Interviewer: The target is a bacterial polymerase beta nucleotidyltransferase domain-containing protein: MEQLKNIAKKYGITLIYLFGSQAKNGVAYLYDRSYRVKKRSDLDIGVVFKNFPINAKEKIKIYEELYTDLALLFDPFEIDLIFLQEINPLLQLEAIKGFAIYVEDEIFQEDYEELVMKKAEDLRFKKREFDKEVLEARKDGYFEIEL

The starting minibinder is: SKIPEKFEILFRKVYILDNGYEYDPEIGAGSSDDEDSLEDLEDKFRDHAEELYEEIEELDEPEAEELKSFIRKLMKDFYRIVVKIRKKQ

Predicted structure:
Amino acid sequence: MEQLKNIAKKYGITLIYLFGSQAKNGVAYLYDRSYRVKKRSDLDIGVVFKNFPINAKEKIKIYEELYTDLALLFDPFEIDLIFLQEINPLLQLEAIKGFAIYVEDEIFQEDYEELVMKKAEDLRFKKREFDKEVLEARKDGYFEIEL
Amino acid sequence: SKIPEKFEILFRKVYILDNGYEYDPEIGAGSSDDEDSLEDLEDKFRDHAEELYEEIEELDEPEAEELKSFIRKLMKDFYRIVVKIRKKQ
């Protein structure tokens, strides 16, 4: 836990989530390093930065250094590091359904998660409306999509 | 969908560093005279990835999203190998 906090501070990270099928094993391992790890899939690690790096050079440098630090922390898990602020809301929703293993600011966490849920619901609504429009176009024979 | 040649070369070279020279006389990949260090390959990967990210910034959202997914997969796969190599050192 002290290593995780030091990593988060080093990179200006405000939230870290473990999610996906390995998330419970990752949490157990973090609190008990003797816990045996089942290697079936990647451990998904989602991070949220206080100030998201928009510069490509900085983003890549942070990724390589953070990946290395987290991979060593969670060894022998194979990890999948995800910058949550640059992915679609549906994947962010999967992250917030997991375990928040580092929270710098609980008020920020609550606001972030509420925003993700709203964006994810909006995206699902737009997909349903698009599918309806495609179905109506197919009935007219004007617009065809192979599914 | 297709990995650019310059990334393919880097992945081939880090594969050789990770596994050593695997004995396959028909392929010949990963000759012992390959002198790129891990640090050199990381520098080259960073440069190539930076160029690709800059292309993403010029795209419309649908195309940008697809290319972002691609570069994230490249970065994950590359740095997974890098970490494996460093654990052996």
């Amino acid at each position: 836990m002290e290593q995780l906090k030091n990593i988060a501070k080093k990179y200006g990270i405000t939230l870290i989530y473990l999610f996906g099928s390995q998330a419970k094993n990752g949490v157990a391992y973090l609190y008990d390093r003797s816990y045996r790890v089942k290697k079936r899939s990647d451990l998904d690690i989602g991070v949220v930065f206080k100030n998201f790096p928009i510069n490509a050079k900085e983003k890549i440098k942070i990724y390589e250094e953070l990946y290395t630090d987290l991979a060593l922390l969670f060894d022998p898990f194979e990890i999948d590091l995800i910058f949550l602020q640059e992915i679609n809301p549906l994947l962010q929703l999967e992250a917030i359904k997991g375990f928040a293993i580092y929270v710098e600011d609980e008020i920020f966490q609550e606001d972030y998660e509420e925003l993700v849920m709203k964006k994810a619901e909006d995206l699902r609504f737009k997909k349903r409306e698009f599918d309806k429009e495609v179905l109506e176009a197919r009935k007219d024979g004007y617009f065809e999509i192979e599914l | 969908s297709k990995i650019p040649e310059k990334f393919e070369i880097l992945f081939r070279k880090v594969y050789i560093l990770d596994n050593g020279y695997e004995y396959d006389p028909e392929i010949g990949a990963g000759s012992s005279d390959d002198e790129d260090s891990l640090e050199d390959l990381e520098d080259k990967f960073r440069d190539h990835a930076e160029e690709l990210y800059e292309e993403i910034e010029e795209l419309d959202e649908p195309e940008a999203e697809e290319l972002k997914s691609f570069i994230r997969k490249l970065m994950k796969d590359f740095y997974r190998i890098v970490v494996k190599i460093r654990k052996k050192q």

Designer: All structures and binding effects here are computed from a model's assessment of the interface, not measured.

Interviewer: Round one is Glu50Ile/Lys76Phe. The binder's Glu50 rests against target Lys57, while Lys76 pairs with target Asp42 and touches Asp80. Stronger binder, weaker binder, or no change?

Designer: Weaker, by prediction. Ile50 adds target Ile60, and Phe76 lies against Asp42, Ile79 and Asp80. Binder Tyr53 gains a hydrogen bond to target Glu86, but binder Arg80 loses several contacts. An uncharged ring probably suits those aspartates poorly.

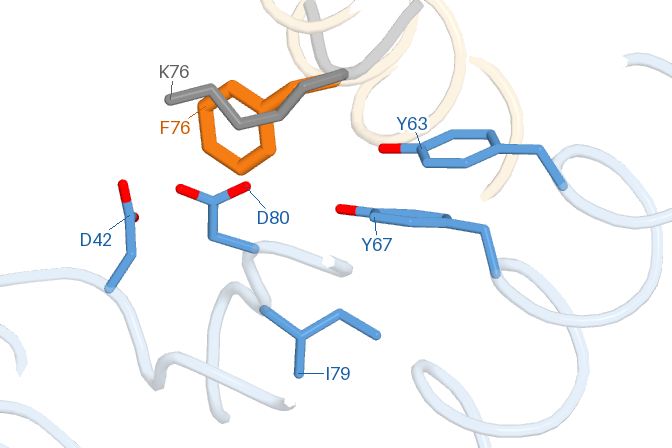
Lys76Phe near target Asp42, Ile79 and Asp80, with the old side chain gray, the new one orange and target residues blue. Dashes in these pictures mark polar contacts in a single prediction; only those that persist from model to model count as bonds in the text.

Interviewer: In Arg46His/Tyr53Lys, Arg46 starts out touching target Ile60 and pairing with Glu64, and Tyr53 covers target Ala56, Lys59 and Ile60. Is this an upgrade?

Designer: No, it's a large predicted downgrade. The model finds no reliable placement for the binder. Trading a ring for a positive charge beside target Lys59 may hurt, as may shortening Arg46.

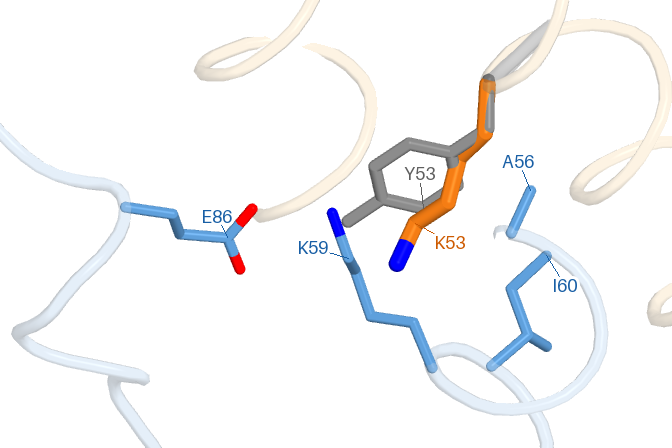
Tyr53Lys, laid onto the earlier pose, with target Ala56, Lys59 and Ile60.

Interviewer: Take Lys76Asn/Tyr79Ile/Arg86Leu. Lys76 pairs with target Asp42, Tyr79 lies on target Tyr63, Glu64 and Tyr67, and Arg86 grazes target Thr68. Tighter, looser, or the same?

Designer: Much looser in the model. Asn76 hydrogen-bonds to target Tyr63 and Asp80, but the salt bridge is gone. Ile79 and Leu86 keep their neighbors. The missing charge and the smaller surface at 79 are both plausible causes.

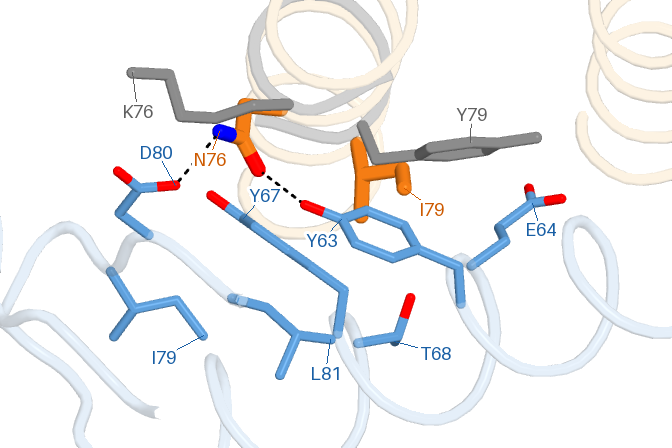
Lys76Asn/Tyr79Ile with target Tyr63, Glu64, Tyr67 and Asp80.

Interviewer: Consider Tyr53Phe/Glu65Trp/Tyr79Leu. Tyr53 sits by target Ile60, Tyr79 by the target tyrosines, and Glu65 has no lasting contact. Does this raise, lower, or preserve binding?

Designer: It's predicted to lower it. Phe53 and Leu79 keep their partners, and Trp65 reaches target Ile87, Asn88, Pro89 and Leu123. However, the binder shifts, bringing its Lys68 near target Lys59. Losing the ring at 79 may outweigh the added packing.

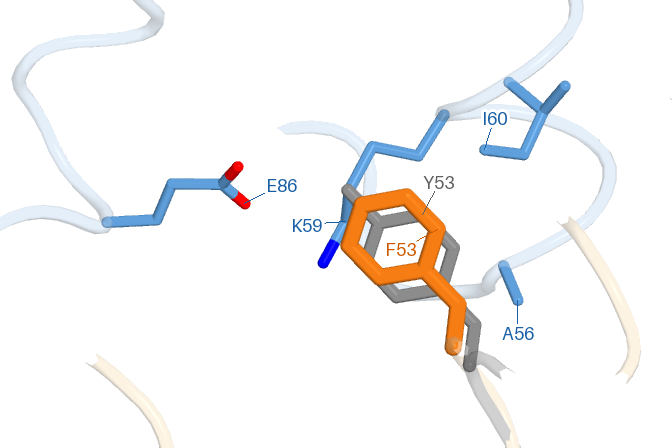
Tyr53Phe with target Ala56, Lys59, Ile60 and Glu86.

Interviewer: Next is Glu65Leu/Tyr79Val/Arg80Lys. Glu65 is free and Tyr79 meets target Tyr67. Arg80 pairs with target Asp42 and Glu78 and hydrogen-bonds to the Ile79 backbone. Stronger, weaker, or unchanged?

Designer: A far weaker binder is expected. Leu65 finds no steady partner, and Lys80 keeps only the Glu78 salt bridge. Val79 has the same neighbors, but every aliphatic replacement there has accompanied a loss, suggesting the site prefers a broad ring.

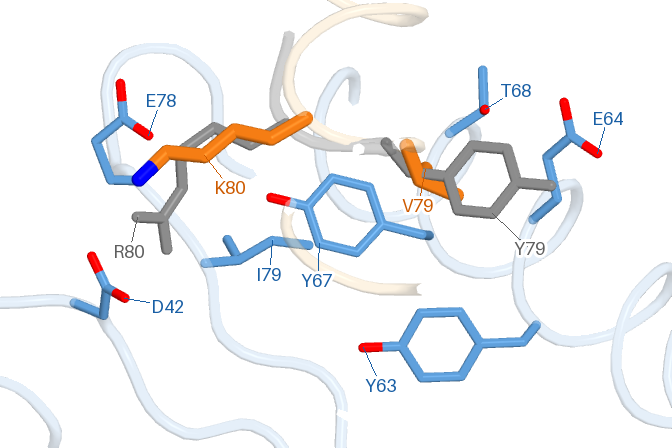
Tyr79Val/Arg80Lys with target Asp42, Tyr63, Tyr67 and Glu78.

Interviewer: Does Glu50Gln/Met75Thr improve on the template, our best design so far? Glu50 touches target Lys57, and Met75 nestles against target Ile60 and Tyr63.

Designer: No, the prediction is a steep downgrade, with no trustworthy bound arrangement. Short, branched threonine may fail to reach the surface methionine covers, though the swaps can't be separated.

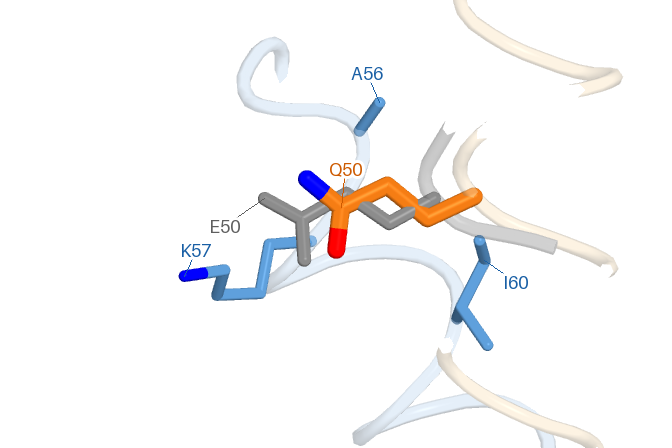
Glu50Gln with target Ala56, Lys57 and Ile60.

Interviewer: Your verdict on Glu50Leu/Lys68Met/Arg80Leu? Beforehand, Glu50 meets target Lys57, Lys68 skims target Glu86, and Arg80 bridges target Asp42 and Glu78.

Designer: About the same predicted binding, so the template stays. Leu50 touches target Ala56, Met68 settles on Glu86, and Leu80 rests on Glu78. Arg80's salt bridges appear dispensable here, unless the new packing offsets their loss.

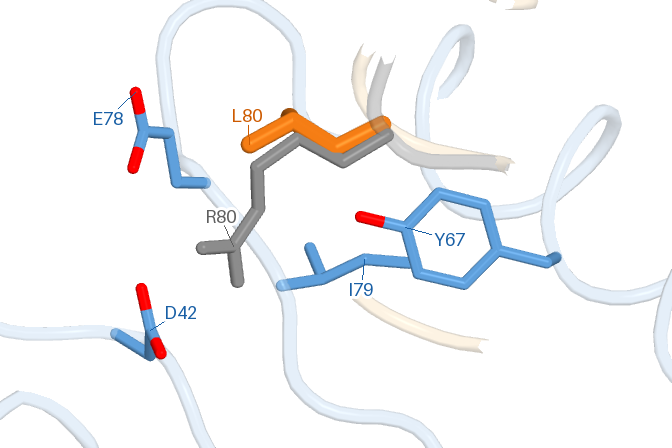
Arg80Leu with target Asp42, Glu78 and Ile79.

Interviewer: What does Arg46Met/Glu65Arg do to binding? Arg46 contacts target Ile60 and Glu64, while Glu65 holds nothing steadily.

Designer: It lowers it sharply in the prediction, leaving no dependable pose. Methionine offers Glu64 no charge or strong hydrogen bond, which could matter, but Arg65 may also contribute.

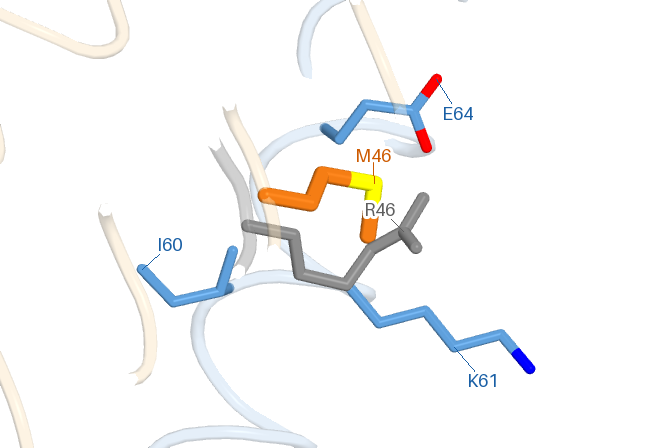
Arg46Met with target Ile60, Lys61 and Glu64.

Interviewer: Which bin takes Arg46Gln/Lys68His: stronger, weaker, or no change? Arg46 has its salt bridge to target Glu64, and Lys68 brushes target Glu86.

Designer: Essentially no predicted change, and neither swap is kept. Gln46 stays on Ile60 and hydrogen-bonds to Glu64, which also gains a salt bridge from binder Arg86. His68 leans on Glu86. A long hydrogen-bond donor may be enough at 46.

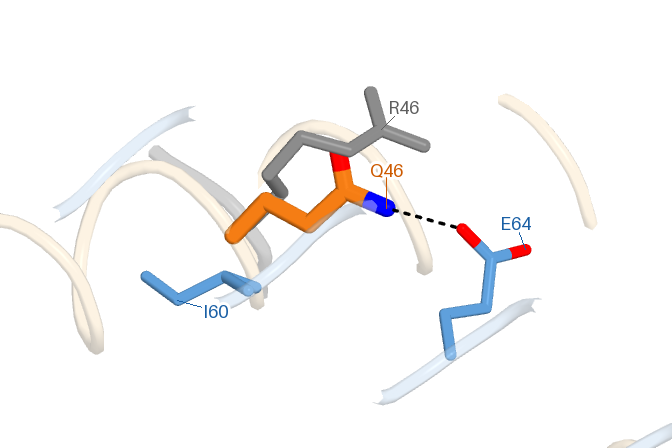
Arg46Gln with target Ile60 and Glu64.

Interviewer: Is Glu65Trp/Tyr79Trp an upgrade? Glu65 lacks a regular partner, and Tyr79 spans target Tyr63, Glu64 and Tyr67.

Designer: Yes, it's a predicted upgrade, and it becomes the template. Trp65 covers target Ile87, Asn88 and Pro89, and Trp79 keeps the tyrosine's neighbors. Binder Tyr53 and Lys68 engage target Glu86, and binder Arg72 pairs with target Asp80. Both large rings probably bury more surface. Trp65 also appeared in round four's weaker design, so it isn't sufficient in every setting.

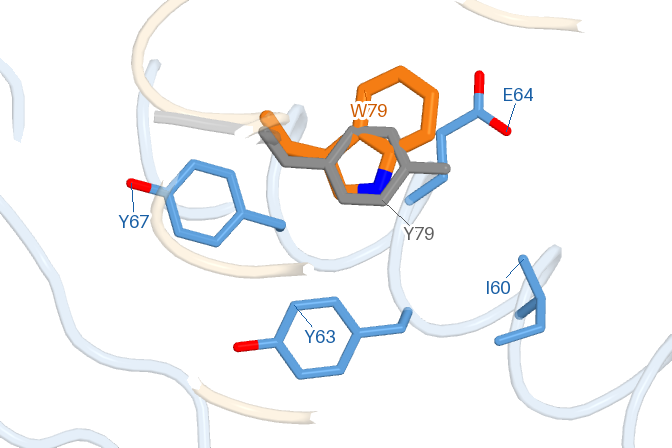
Tyr79Trp with target Tyr63, Glu64 and Tyr67.

Interviewer: Now Ala49Leu/Glu57Asp/Lys73Ile. Ala49 touches target Ile60, Glu57 grazes target Ile54 and Ala56, and Lys73 makes no stable contact. Tighter, looser, or the same?

Designer: Much the same, as modelled, so the template stands. Leu49 still meets Ile60, Asp57 and Ile73 hold nothing steadily, and binder Tyr53 loses its hydrogen bond. The added bulk apparently finds no new partner.

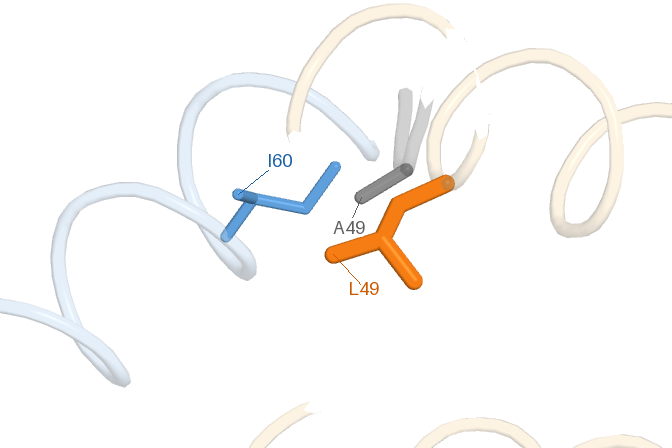
Ala49Leu with target Ile60.

Interviewer: Consider Glu50Leu/Glu57Gln/Lys76Arg. Glu50 rests on target Lys57, Glu57 skims target Ile54 and Ala56, and Lys76 pairs with target Asp42. Is binding raised, lowered, or preserved?

Designer: Raised, the model predicts, and all three swaps enter the template. Leu50 spans target Ala56, Lys57 and Ile60, Gln57 stays peripheral, and Arg76 pairs with both Asp42 and Asp80. The pose moves, taking binder Arg46 off target Ile60 and Trp79 off target Tyr63. Arginine's broad charged tip plausibly suits the neighboring acids, though no swap is isolated.

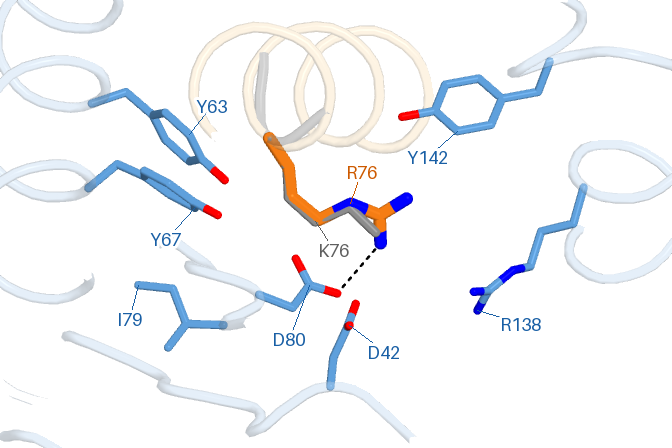
Lys76Arg, with the old binder laid onto the new pose, near target Asp42 and Asp80.

Interviewer: How would you sort Ser32His/Met75Gln? Ser32 has no steady hold on the target, and Met75 touches target Ile60 and Tyr63.

Designer: Under no change, by prediction, and the template remains. His32 stays unengaged. Gln75 keeps only Tyr63, while binder Arg46 returns to Ile60. Glutamine may preserve enough of methionine's reach, unlike threonine.

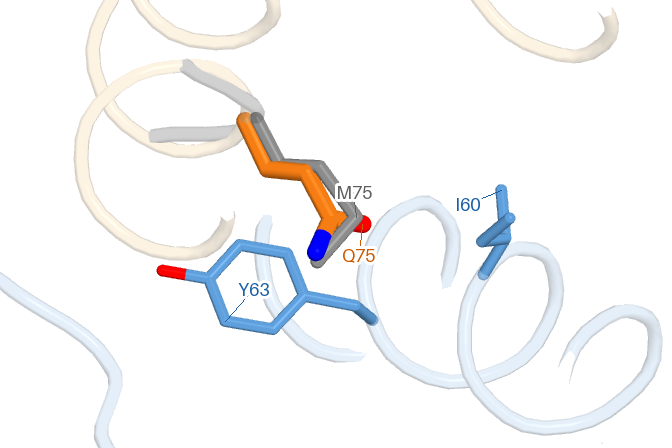
Met75Gln with target Ile60 and Tyr63.

Interviewer: Is Lys68Tyr/Met75Gln a step up? Lys68 lies on target Glu86, near the like charge of target Lys59, and Met75 sits on target Ile60 and Tyr63.

Designer: No, it's a large predicted step down. Tyr68 still touches Glu86 and Gln75 keeps Tyr63, but the binder shifts and its Tyr53 loses the bond to Glu86. Since Gln75 was just tolerated, Tyr68 is the likelier cause, perhaps through crowding.

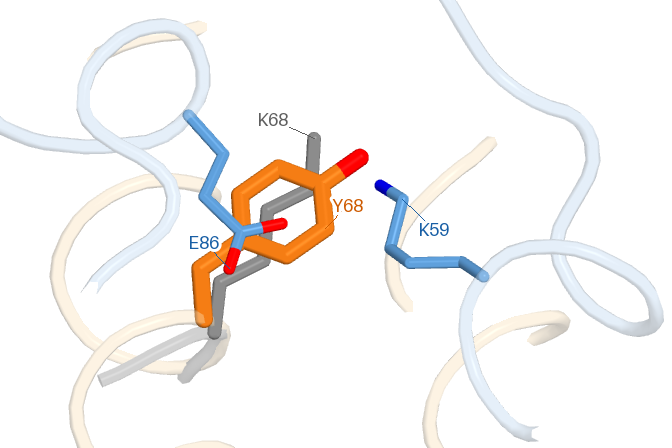
Lys68Tyr with target Lys59 and Glu86.

Interviewer: Give a verdict on Glu54Asn/Met75Gln. Glu54 only brushes target Ala56, and Met75 contacts target Ile60 and Tyr63.

Designer: About the same computed binding, so nothing carries forward. Asn54 remains marginal, and Gln75 again keeps Tyr63. Binder Arg46 and Trp79 regain their lost packing, and Arg86 pairs with target Glu64, possibly compensating for the methionine.

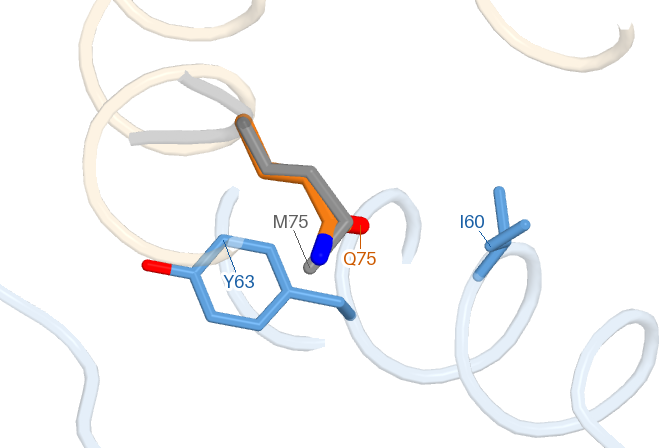
Met75Gln beside target Ile60 and Tyr63.

Interviewer: In Lys2Asn/Lys87Tyr, Lys2 begins by grazing target Asp140, and Lys87 by pairing with target Asp75. Does this raise, lower, or preserve binding?

Designer: It's expected to preserve it, leaving the template unchanged. Asn2 has no lasting contact, and Tyr87 lies against target Thr68 and Leu72. Binder Lys88 takes over the Asp75 salt bridge, which probably cushions the swap.

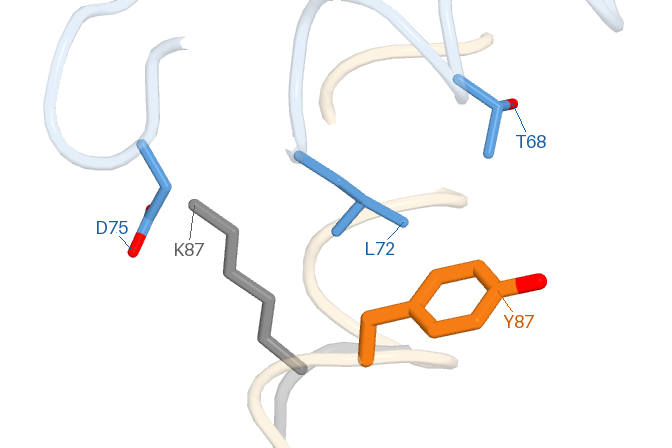
Lys87Tyr with target Thr68, Leu72 and Asp75.

Interviewer: And Leu50Glu/Lys68Tyr/Met75Gln? Leu50 covers target Ala56, Lys57 and Ile60, Lys68 meets target Glu86, and Met75 meets target Ile60 and Tyr63. Stronger, weaker, or unchanged?

Designer: A weaker predicted binder. Glu50 gives up Ala56, Tyr68 stays on Glu86, and Gln75 hydrogen-bonds to the Ile60 backbone. As the pose shifts, binder Tyr53 trades target Glu86 for Lys59, and binder Arg72 loses its Asp80 salt bridge. Tyr68 is again suspect. The drop is milder than with Leu50 present, so leucine isn't always an advantage.

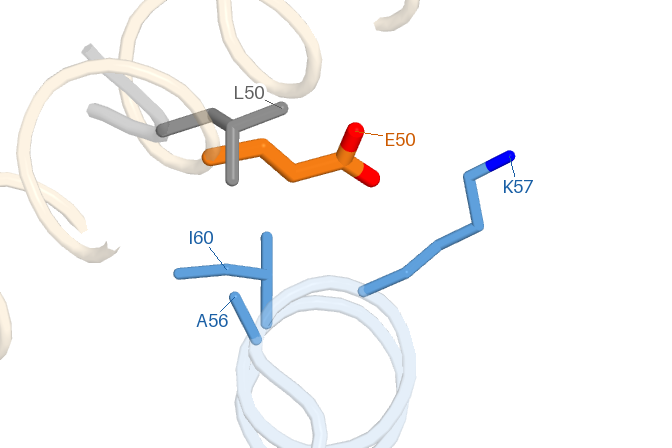
Leu50Glu with target Ala56, Lys57 and Ile60.

Interviewer: Which design comes out best?

Designer: Round twelve's, which carries Glu50Leu/Glu57Gln/Glu65Trp/Lys76Arg/Tyr79Trp. It has a confidently modelled interface and is predicted to bind better than the start: SKIPEKFEILFRKVYILDNGYEYDPEIGAGSSDDEDSLEDLEDKFRDHALELYEEIQELDEPEAWELKSFIRKLMRDFWRIVVKIRKKQ

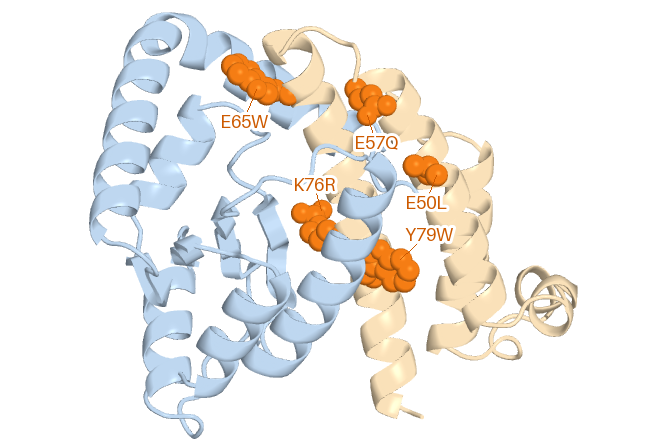
The whole final complex, with the target pale blue, the binder pale orange and side chains that differ from the start as orange spheres.

Interviewer: What does this target want from a binder?

Designer: The predictions favor a large aromatic at binder position 79, against target Glu64 and Tyr67, together with tryptophan at 65, over target Ile87, Asn88, Pro89 and Leu123. They favor positive charge facing target Asp42 and Asp80, supplied in the best design by arginines at 76 and 72.

Around target Ile60, they support keeping Tyr53, which also bonds to target Glu86, and a long side chain such as methionine or glutamine at 75. Position 46 seems to need arginine or glutamine for target Glu64. Leucine fits at 50, though its own benefit is uncertain, and 80 and 87 can tolerate some uncharged replacements.

The predictions discourage aliphatic residues at 79, uncharged ones at 76 and tyrosine at 68. Designs with Lys53, Thr75, His46 or Met46 lose a reliable pose altogether. Since the swaps all come in groups, each preference is an inference.